# Minibinder rounds against a Flavobacteriales N-acetyltransferase domain

The surface covered here is a mixed one. Greasy and aromatic side chains from two helices form a pocket at one end, strand residues run through the middle, and polar and charged loop residues line the far edge. It belongs to an N-acetyltransferase domain-containing protein from Flavobacteriales, a family that generally moves an acetyl group from acetyl-CoA onto a substrate. The binder is a 64-residue minibinder with three helices.

Every structure on this page is computed, and every change in binding is a model's judgment of a predicted interface, not a measurement.

Target sequence: MIYLRNLTIDDFDYLNSVENNKSFWKYSYQNKNYSKEDLIKFIYDSQLPLEQTNQIRFVICKTETDEPLGFIDLFEINFTKSQAGISILISNSENRSRGYGKLSVKKICEYARKELKIKNLYCNISIDNILSLNFFKSVGFKEISKNNNLYVSSIDNHQESIIQMKCI

Starting binder sequence: MRYYFYLYLLLNFFGRGFRGLRYYLFMRELRELMKEESGEDEEEVERELQELRDFFVEVYVSQV

Predicted complex (target, then binder):
């Protein structure tokens, strides 16, 4: 089983190890390390009122051991429009495909609906990220739109197609 | 305003994978850019940014 908890400064080493692990950058725009200063500031700012930050990061933990399994976030929270973006990362491949991600999405969806009154969650997934697309389909998200030729970086001259998905 | 909107779109469509830290850092940079270029105080920048966020949802999140 899993539980979600708030990010704290005690998580710095774990956060640093995950965010600066290049194996996770395949499907992200990240191309250089995050500084220690930026990570520390992110952690402290994550404790500010949600109405100021428009985002929250939870640490996914294994109930039996309190072991951190990954992160699940709401971001771009819009209370007026009742919308928020969702993203999830299970940090160790040994823990993937064990239902932890599915349980985490279920818990954050309940939190969003019950505590935040947010009715609509969305995610933007690269069309090449089949595992993530299948994962979000398996937890009840449906493809809403496909956005082609999104500008990623002028340095990389990179174009990609993004699938937006929503959970009702 | 249109320039900031395109940067805001880039943030919200950019990031295939984990986005929370990049969202945080980008919004910090966007706020500083808006403040420097407009000369407006933080309260005015936040109001304009909230308008952008609402417009994004209306146009790009809710349309489908």
């Amino acid at each position: 089983m899993i539980y979600l908890r708030n990010l704290t400064i005690d998580d710095f080493d774990y956060l640093n190890s995950v965010e600066n692990n290049k194996s996770f950058w395949k499907y992200s725009y990240q191309n250089k390390n995050y500084s220690k200063e930026d990570l520390i500031k992110f952690i402290y700012d994550s404790q500010l009122p949600l109405e100021q930050t428009n985002q929250i990061r939870f640490v996914i933990c294994k109930t039996e051991t309190d072991e951190p399994l990954g992160f699940i976030d709401l971001f771009e929270i819009n209370f007026t429009k009742s919308q928020a973006g969702i993203s999830i990362l299970i940090s160790n491949s040994e823990n993937r495909s064990r239902g932890y991600g599915k349980l985490s999405v279920k818990k954050i969806c309940e939190y969003a609906r019950k505590e935040l009154k947010i009715k609509n969650l969305y995610c933007n997934i690269s069309i090449d990220n089949i595992l993530s697309l299948n994962f979000f389909k398996s937890v009840g998200f449906k493809e809403i739109s496909k956005n082609n030729n999104l500008y990623v970086s002028s340095i990389d001259n990179h174009q990609e197609s993004i699938i937006q998905m929503k959970c009702i | 305003m249109r320039y900031y909107f395109y940067l805001y779109l880039l943030l919200n469509f950019f990031g295939r994978g984990f986005r929370g830290l990049r969202y945080y850092l980008f919004m910090r940079e966007l706020r500083e850019l808006m403040k420097e270029e407009s000369g407006e105080d933080e309260e005015e920048v936040e109001r304009e940014l909230q308008e952008l966020r609402d417009f994004f949802v209306e146009v790009y999140v809710s349309q489908v």

In the starting model, binder helix 2 does much of the work. Its Leu21 sits among target Tyr34, Leu39 and Phe42, Tyr24 reaches target Asp45, and Tyr23 reaches target Glu76. Binder helix 3 meets the target loop around Asn78 and Lys81. Each round below tries one or more substitutions on the template, the best design so far.

## 1. Val64Met

Val64 is the binder's last residue, in the tail after helix 3. It makes only marginal contact with target Ile144.

For this binder, Val64Met is predicted to be binding-neutral, and the template stays as it is. Met64 still grazes Ile144 and now also brushes target Lys166. One non-polar side chain replaces another at the rim, which probably explains why so little changes.

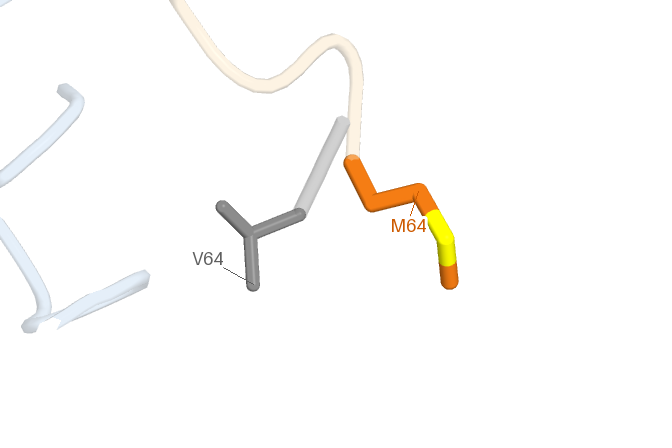
Val64Met, with the old side chain in gray and the new one in orange; target residues would be blue, but none is close enough to be drawn. Each close-up shows one of several predicted models, with close polar atoms joined by dashes; the description keeps to bonds found in a majority of the models.

## 2. Val57Ala + Gln63Arg

Val57, on binder helix 3, lies against target Asn78 and Lys81. Gln63, in the tail, has no steady contact with the target.

In simulations of the complex, the Val57Ala + Gln63Arg variant is predicted to bind more favorably than the template, and it becomes the new template. Ala57 keeps both neighbors and adds a hydrogen bond from its backbone to target Gln83. Arg63 still touches nothing steadily. The smaller alanine may let the helix sit closer, but the two substitutions are not separated.

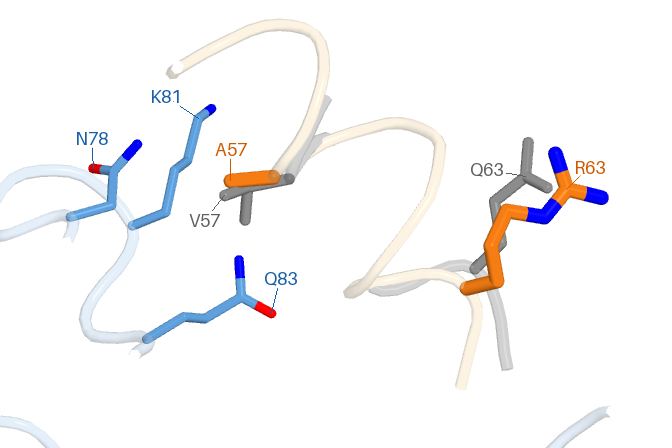
Val57Ala + Gln63Arg, with target Asn78, Lys81 and Gln83.

## 3. Leu21Arg + Arg22Lys

Both residues are on binder helix 2. Leu21 fills a pocket formed by target Glu19, Tyr34, Leu39 and Phe42. Next to it, the Arg22 side chain hydrogen-bonds to Gln30 and to the backbone of Tyr29, and lies along Tyr34.

Once Leu21Arg + Arg22Lys is made, the binder is predicted to grip the target far more loosely than the template does, so the template stays. The model no longer settles on a binding position, and no new contacts can be read. A charged side chain is probably a poor fit for the largely greasy pocket around Leu21, though the share owed to Arg22Lys is unknown.

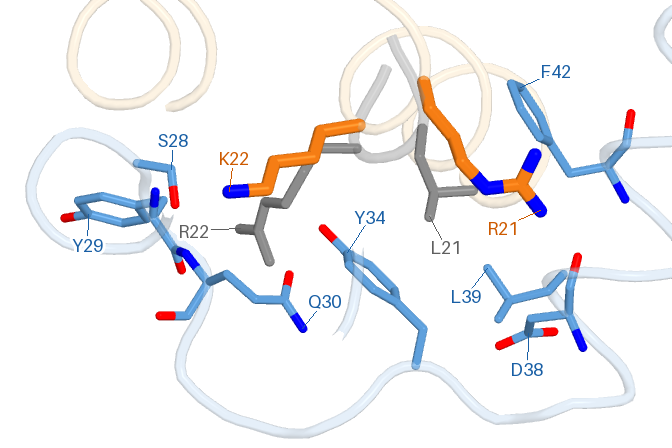
Leu21Arg + Arg22Lys laid onto the earlier design's pose, with target Ser28, Tyr29, Gln30, Tyr34, Asp38, Leu39 and Phe42.

## 4. Asn12Tyr + Tyr24Lys

Asn12, on binder helix 1, just grazes target Leu150 and Tyr151. Tyr24, on helix 2, lies against target Lys41, Phe42 and Asp45 and hydrogen-bonds to Asp45.

Asn12Tyr + Tyr24Lys makes predicted binding much weaker, and the template is kept. Again the model finds no position it trusts. Losing the aromatic ring beside Phe42 is a likely cost, but Asn12Tyr changes at the same time and could contribute.

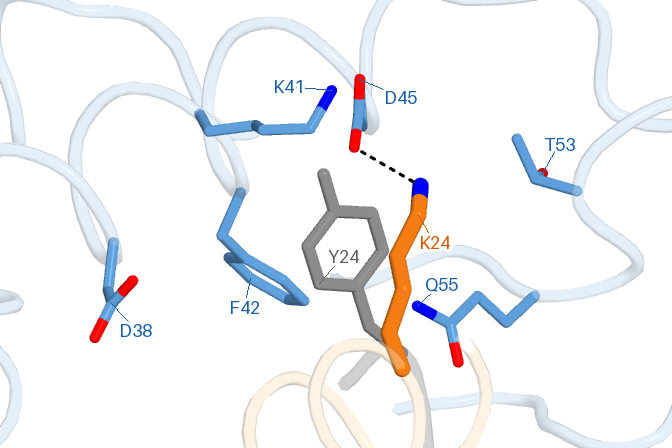
Tyr24Lys, with target Asp38, Lys41, Phe42, Asp45, Thr53 and Gln55.

## 5. Leu10His

Leu10, on binder helix 1, has only a light contact with target Glu76.

Predicted call on Leu10His: it does essentially nothing to binding, and the template is unchanged. His10 brushes target Phe75, Glu76 and Tyr122, all lightly. Elsewhere, binder Arg19 gains contact with Phe75 while Arg22 loses Tyr34. Position 10 appears to sit too far out for its polarity to matter much.

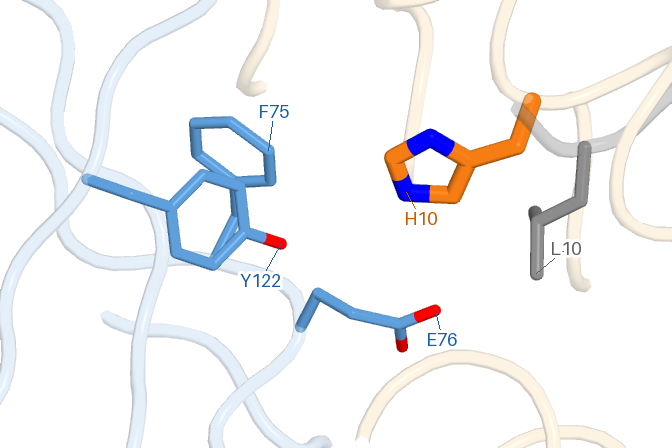
Leu10His, with target Phe75, Glu76 and Tyr122.

## 6. Leu10Met + Tyr23Thr

Leu10 is the same lightly engaged residue as in the previous round. Tyr23, on binder helix 2, lies against target Gln55, Phe75 and Glu76 and hydrogen-bonds to Glu76.

When Leu10Met + Tyr23Thr is introduced into the template, predicted binding to the target is weakened, and the template stays. Met10 touches nothing steadily, and Thr23 only skims Phe75 and Glu76. Binder Gly20 also loses its backbone hydrogen bond to Gln55. Threonine is probably too small to replace the tyrosine, although the pair is not split.

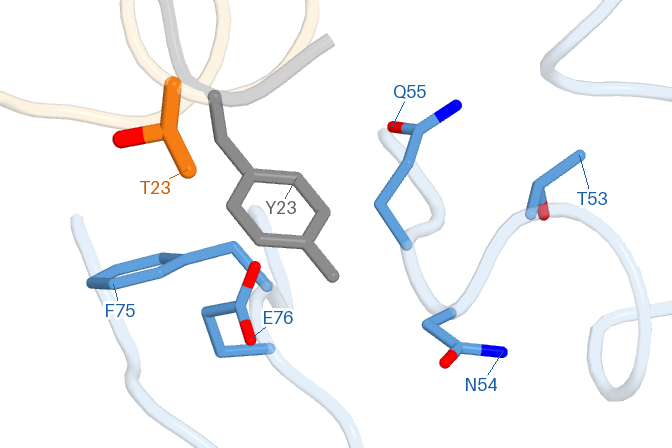
Tyr23Thr, with target Thr53, Asn54, Gln55, Phe75 and Glu76.

## 7. Phe14Met

Phe14, near the end of binder helix 1, rests on target Phe75, and its backbone hydrogen-bonds to target Asn124.

For this binder, Phe14Met is expected to be binding-neutral, so the template does not change. Met14 keeps the Phe75 contact and the backbone hydrogen bond, and also reaches target Glu76 and Tyr122. A non-polar side chain of similar reach seems to be enough here, with or without an aromatic ring.

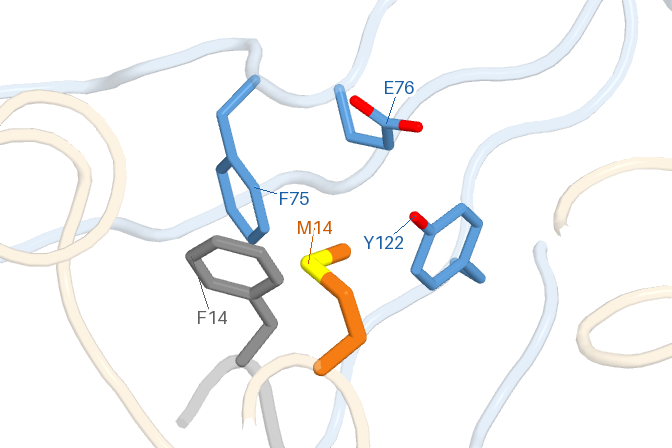
Phe14Met, with target Phe75, Glu76 and Tyr122.

## 8. Arg22Tyr + Tyr23Leu

These neighbors on binder helix 2 both work hard in the template. Arg22 hydrogen-bonds to target Gln30 and to the backbone of Tyr29, while Tyr23 covers Gln55 and Phe75 and hydrogen-bonds to Glu76.

In simulations of the complex, the Arg22Tyr + Tyr23Leu variant is predicted to bind far less favorably than the template, which is retained. No reliable binding position emerges. Leucine cannot hydrogen-bond to Glu76 through its side chain, a plausible part of the loss, but the two substitutions cannot be told apart.

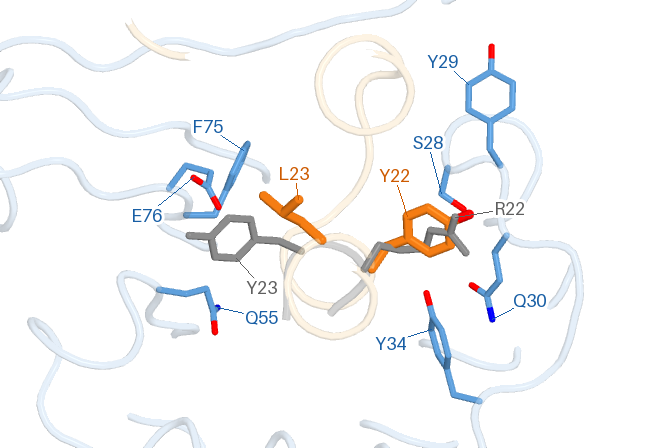
Arg22Tyr + Tyr23Leu, with target Ser28, Tyr29, Gln30, Tyr34, Gln55, Phe75 and Glu76.

## 9. Arg53Lys + Tyr60Arg

Both residues are on binder helix 3. Arg53 forms a salt bridge with target Glu76 and hydrogen-bonds to Asn54 and to the backbone of Ile77. Tyr60 touches and hydrogen-bonds to target Asn147, and its backbone hydrogen-bonds to Gln164.

Once Arg53Lys + Tyr60Arg is made, the binder is expected to grip the target more loosely than the template does, so the template stays. Lys53 keeps only the hydrogen bond to Asn54. Arg60 moves to Gln83, Tyr122 and Gln164, the whole pose shifts, and binder Val61 loses Gln83 and Tyr122. Lysine has fewer hydrogen-bonding groups than arginine, which may be part of the cost.

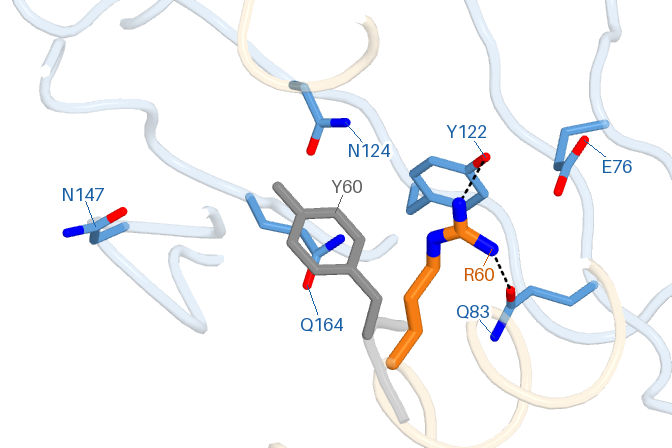
Tyr60Arg, with target Glu76, Gln83, Tyr122, Asn124, Asn147 and Gln164.

## 10. Gly17Tyr + Ala57His

Gly17, in the loop between binder helices 1 and 2, brushes target Tyr27 and Asn124. Ala57, on helix 3, sits against Asn78 and Lys81 with its backbone hydrogen-bonded to Gln83.

Gly17Tyr + Ala57His makes predicted binding no different, and the template is kept. Tyr17 now skims a wider patch that includes Tyr29, Ser126 and Ile162, but nowhere firmly. His57 touches Glu76, Asn78, Lys81 and Gln83 and hydrogen-bonds to the backbone of Glu76, while the backbone hydrogen bond to Gln83 is gone. That swap may roughly cancel out.

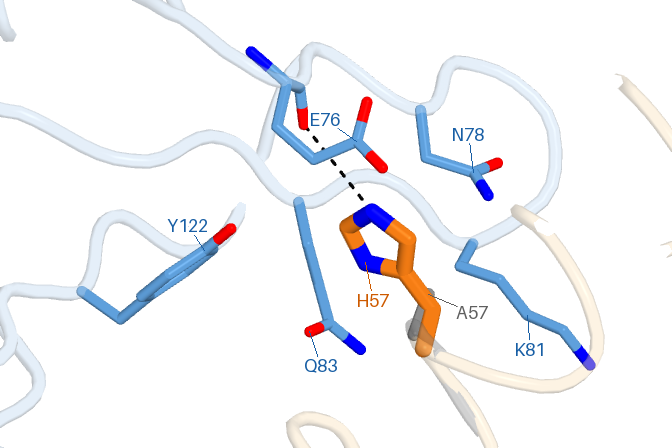
Ala57His, with target Glu76, Asn78, Lys81, Gln83 and Tyr122.

## 11. Tyr23Phe

Tyr23 is back in play, this time alone. In the template it covers target Gln55, Phe75 and Glu76 and hydrogen-bonds to Glu76. Phenylalanine keeps the ring and removes only the hydroxyl.

Predicted call on Tyr23Phe: it reduces binding, and the template stays. Phe23 still lies against Phe75 and Glu76, but the hydrogen bond to Glu76 and the contact with Gln55 are lost. With nothing else substituted, the missing hydroxyl is the likely cause: the ring alone does not satisfy this partly polar spot.

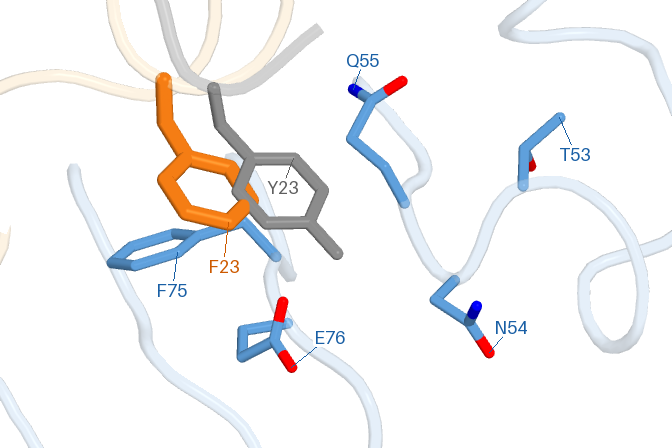
Tyr23Phe, with target Thr53, Asn54, Gln55, Phe75 and Glu76.

## 12. Gly17Pro

Gly17 still has only light contact with target Tyr27 and Asn124 from its place in the loop.

When Gly17Pro is introduced into the template, predicted binding to the target is improved, and this variant becomes the new template. Pro17 settles against Tyr27 and Ile162, with a backbone-to-backbone hydrogen bond to Tyr29. Binder Tyr60 also moves onto Tyr122 and Gln164. Added bulk is not a full explanation, since the larger tyrosine of round 10 brought no gain in its pairing; proline's rigidity may help, but the contacts do not prove it.

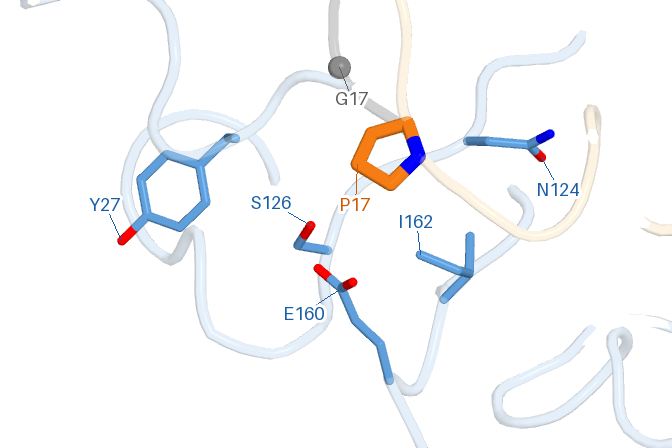
Gly17Pro, with target Tyr27, Asn124, Ser126, Glu160 and Ile162.

## 13. Phe5Tyr + Tyr60Asn

Phe5, on binder helix 1, has no steady target contact. Tyr60, on helix 3, now lies against target Tyr122 and Gln164 and hydrogen-bonds to Asn124, with a backbone hydrogen bond to Gln164.

For this binder, Phe5Tyr + Tyr60Asn is predicted to help binding, and it becomes the new template. Tyr5 still touches nothing steadily. Asn60 hydrogen-bonds to Gln83, Tyr122 and Gln164 and keeps its backbone hydrogen bond. A small polar side chain seems well matched to these polar neighbors, though Phe5Tyr could also matter indirectly.

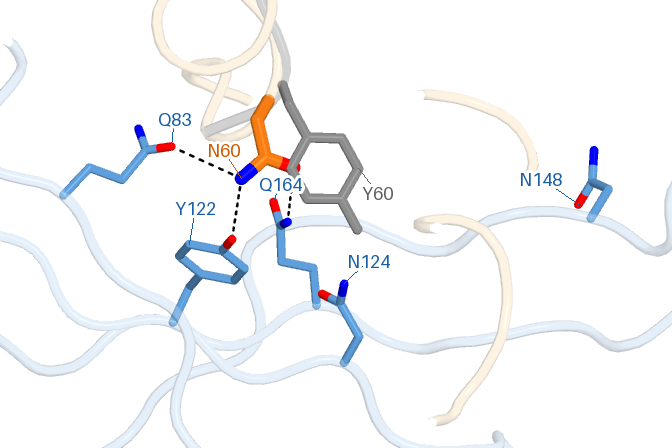
Tyr60Asn, with target Gln83, Tyr122, Asn124, Asn148 and Gln164.

## 14. Asn12Asp + Phe14Met

Asn12, on binder helix 1, has no steady contact in this template. Phe14, farther along the helix, covers target Phe75, Glu76 and Tyr122.

In simulations of the complex, the Asn12Asp + Phe14Met variant is predicted to bind more favorably than the template, and it takes over as the template. Asp12 only grazes target Ser153. Met14 keeps Phe75 and Glu76 and has a backbone hydrogen bond to Asn124, while binder Phe56 picks up Tyr122. Pro17 and Asn60 each lose some contact, so the contacts do not clearly explain the gain. Phe14Met alone is neutral in round 7, but on an earlier template.

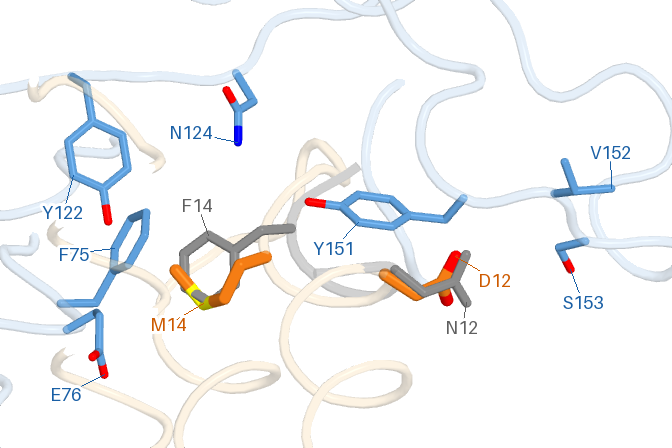
Asn12Asp + Phe14Met, with target Phe75, Glu76, Tyr122, Asn124, Tyr151, Val152 and Ser153.

## 15. Tyr8Leu + Tyr24Lys

Tyr8, on binder helix 1, lightly touches target Val152 and Ser153. Tyr24 holds its place on helix 2 against Lys41, Phe42 and Asp45, with the hydrogen bond to Asp45.

Once Tyr8Leu + Tyr24Lys is made, the binder is predicted to grip the target far more loosely than the template does, and the template is retained. The model cannot place the binder with confidence. As in round 4, the loss of Tyr24's aromatic ring is a likely contributor, here with a different partner substitution.

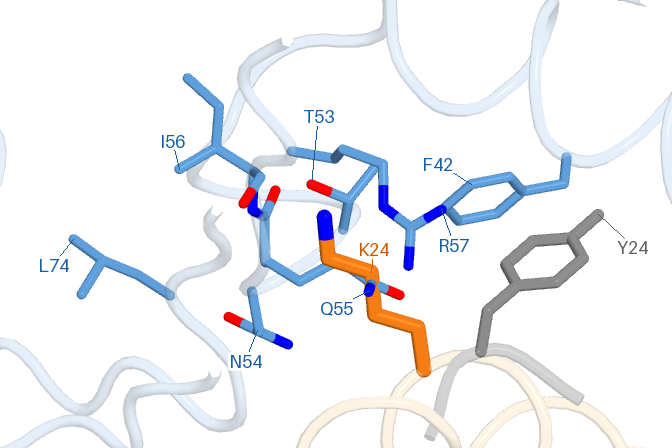
Tyr24Lys laid onto the earlier design's pose, with target Phe42, Thr53, Asn54, Gln55, Ile56, Arg57 and Leu74.

## 16. Tyr24Glu + Arg63His

Tyr24 has the same contacts as before, and this time the replacement carries a negative charge. Arg63, in the binder's tail, grazes target Ile144, Ser145 and Gln164.

Tyr24Glu + Arg63His makes predicted binding much weaker, so the template stays. Once more, no dependable position is found. Glutamate lacks the aromatic ring, as lysine does, and it would also put a negative charge near Asp45. Arg63His seems the less likely culprit given its light contacts, but it is not tested alone.

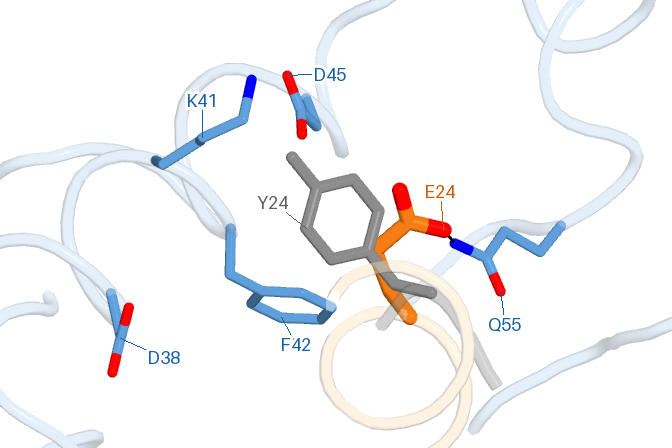
Tyr24Glu, with target Asp38, Lys41, Phe42, Asp45 and Gln55.

## 17. Leu11Phe + Phe13Tyr

Both residues are on binder helix 1. Leu11 rests on target Tyr151, and Phe13 rests on target Tyr29.

Predicted call on Leu11Phe + Phe13Tyr: it reduces binding, and the template is unchanged. Neither new side chain holds a steady contact. Binder Arg19 loses its hydrogen bonds to Ser28 and Gln30 and ends up near target Arg57, a like charge, while Arg53 loses Asn54. The larger side chains may fit poorly here, but which one matters is unclear.

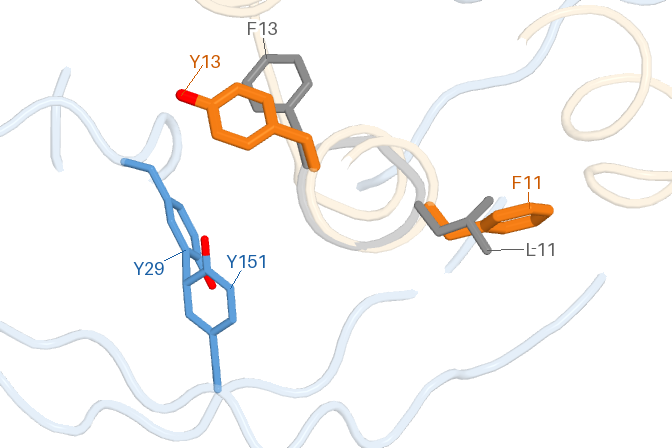
Leu11Phe + Phe13Tyr, with target Tyr29 and Tyr151.

## 18. Gly20Ile + Arg53Ile

Gly20, at the start of binder helix 2, hydrogen-bonds through its backbone to target Gln55. Arg53, on helix 3, has its salt bridge with Glu76 and its hydrogen bonds to Asn54 and the backbone of Ile77.

When Gly20Ile + Arg53Ile is introduced into the template, predicted binding to the target is greatly weakened, and the template stays. Ile20 touches Gln55, Ile56, Arg57 and Asp73 but loses the backbone hydrogen bond. Ile53 touches nothing steadily, and Met14 loses both Phe75 and Asn124. Isoleucine cannot replace arginine's charge, a probable part of the loss, though Gly20Ile may be just as costly.

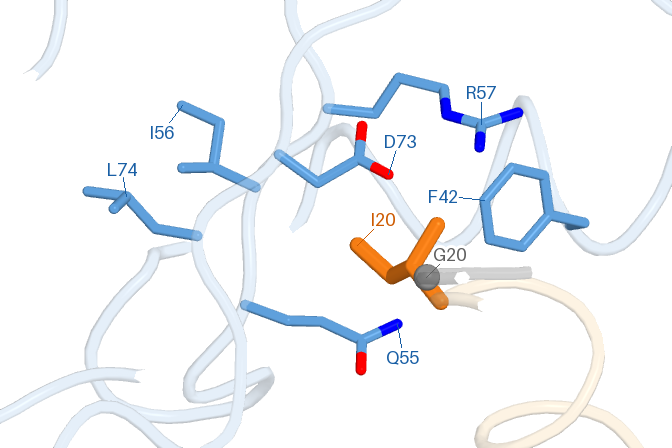
Gly20Ile, with target Phe42, Gln55, Ile56, Arg57, Asp73 and Leu74.

## The resulting design

The overall best is the template from round 14. It carries Phe5Tyr, Asn12Asp, Phe14Met, Gly17Pro, Val57Ala, Tyr60Asn and Gln63Arg, and is predicted to bind far better than the starting design.

Final binder sequence: MRYYYYLYLLLDFMGRPFRGLRYYLFMRELRELMKEESGEDEEEVERELQELRDFFAEVNVSRV

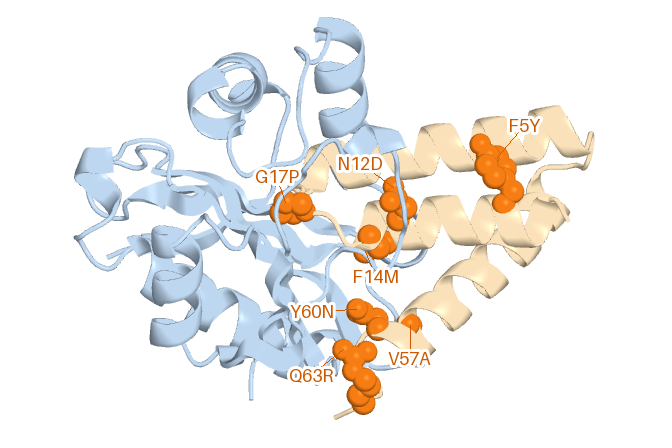
The whole final complex, with the target in pale blue, the binder in pale orange, and the side chains that differ from the start as orange spheres.

## What this target wants from a binder

The predictions favor a helix 2 that stays largely as it is. Position 24 wants an aromatic side chain that can also hydrogen-bond to target Asp45; lysine and glutamate both coincide with a collapse of the predicted interface, though always alongside another substitution. Position 23 wants tyrosine, ring and hydroxyl together, because removing the hydroxyl alone already costs predicted binding. Position 21 appears to want a greasy side chain for the pocket around Leu39 and Phe42, and Arg22 looks worth keeping, but neither is tested alone.

On helix 3, the predictions favor arginine at position 53, facing target Glu76. Lysine and isoleucine both appear in weaker variants, each with a partner that may share the blame. A small residue at 57 and a compact polar one at 60 suit the area around target Gln83, again with the credit shared.

In the loop, proline at 17 is favored on its own evidence. Glycine at 20 is best left alone until it is tested separately. On helix 1, position 14 accepts methionine or phenylalanine, while enlarging 11 and 13 together is unfavorable. Positions 10 and 64 tolerate change and offer little to gain from the substitutions tried.

The main things to avoid are charge in place of Tyr24, probably charge in the Leu21 pocket, and greasy replacements where the binder meets target Glu76 through a polar group.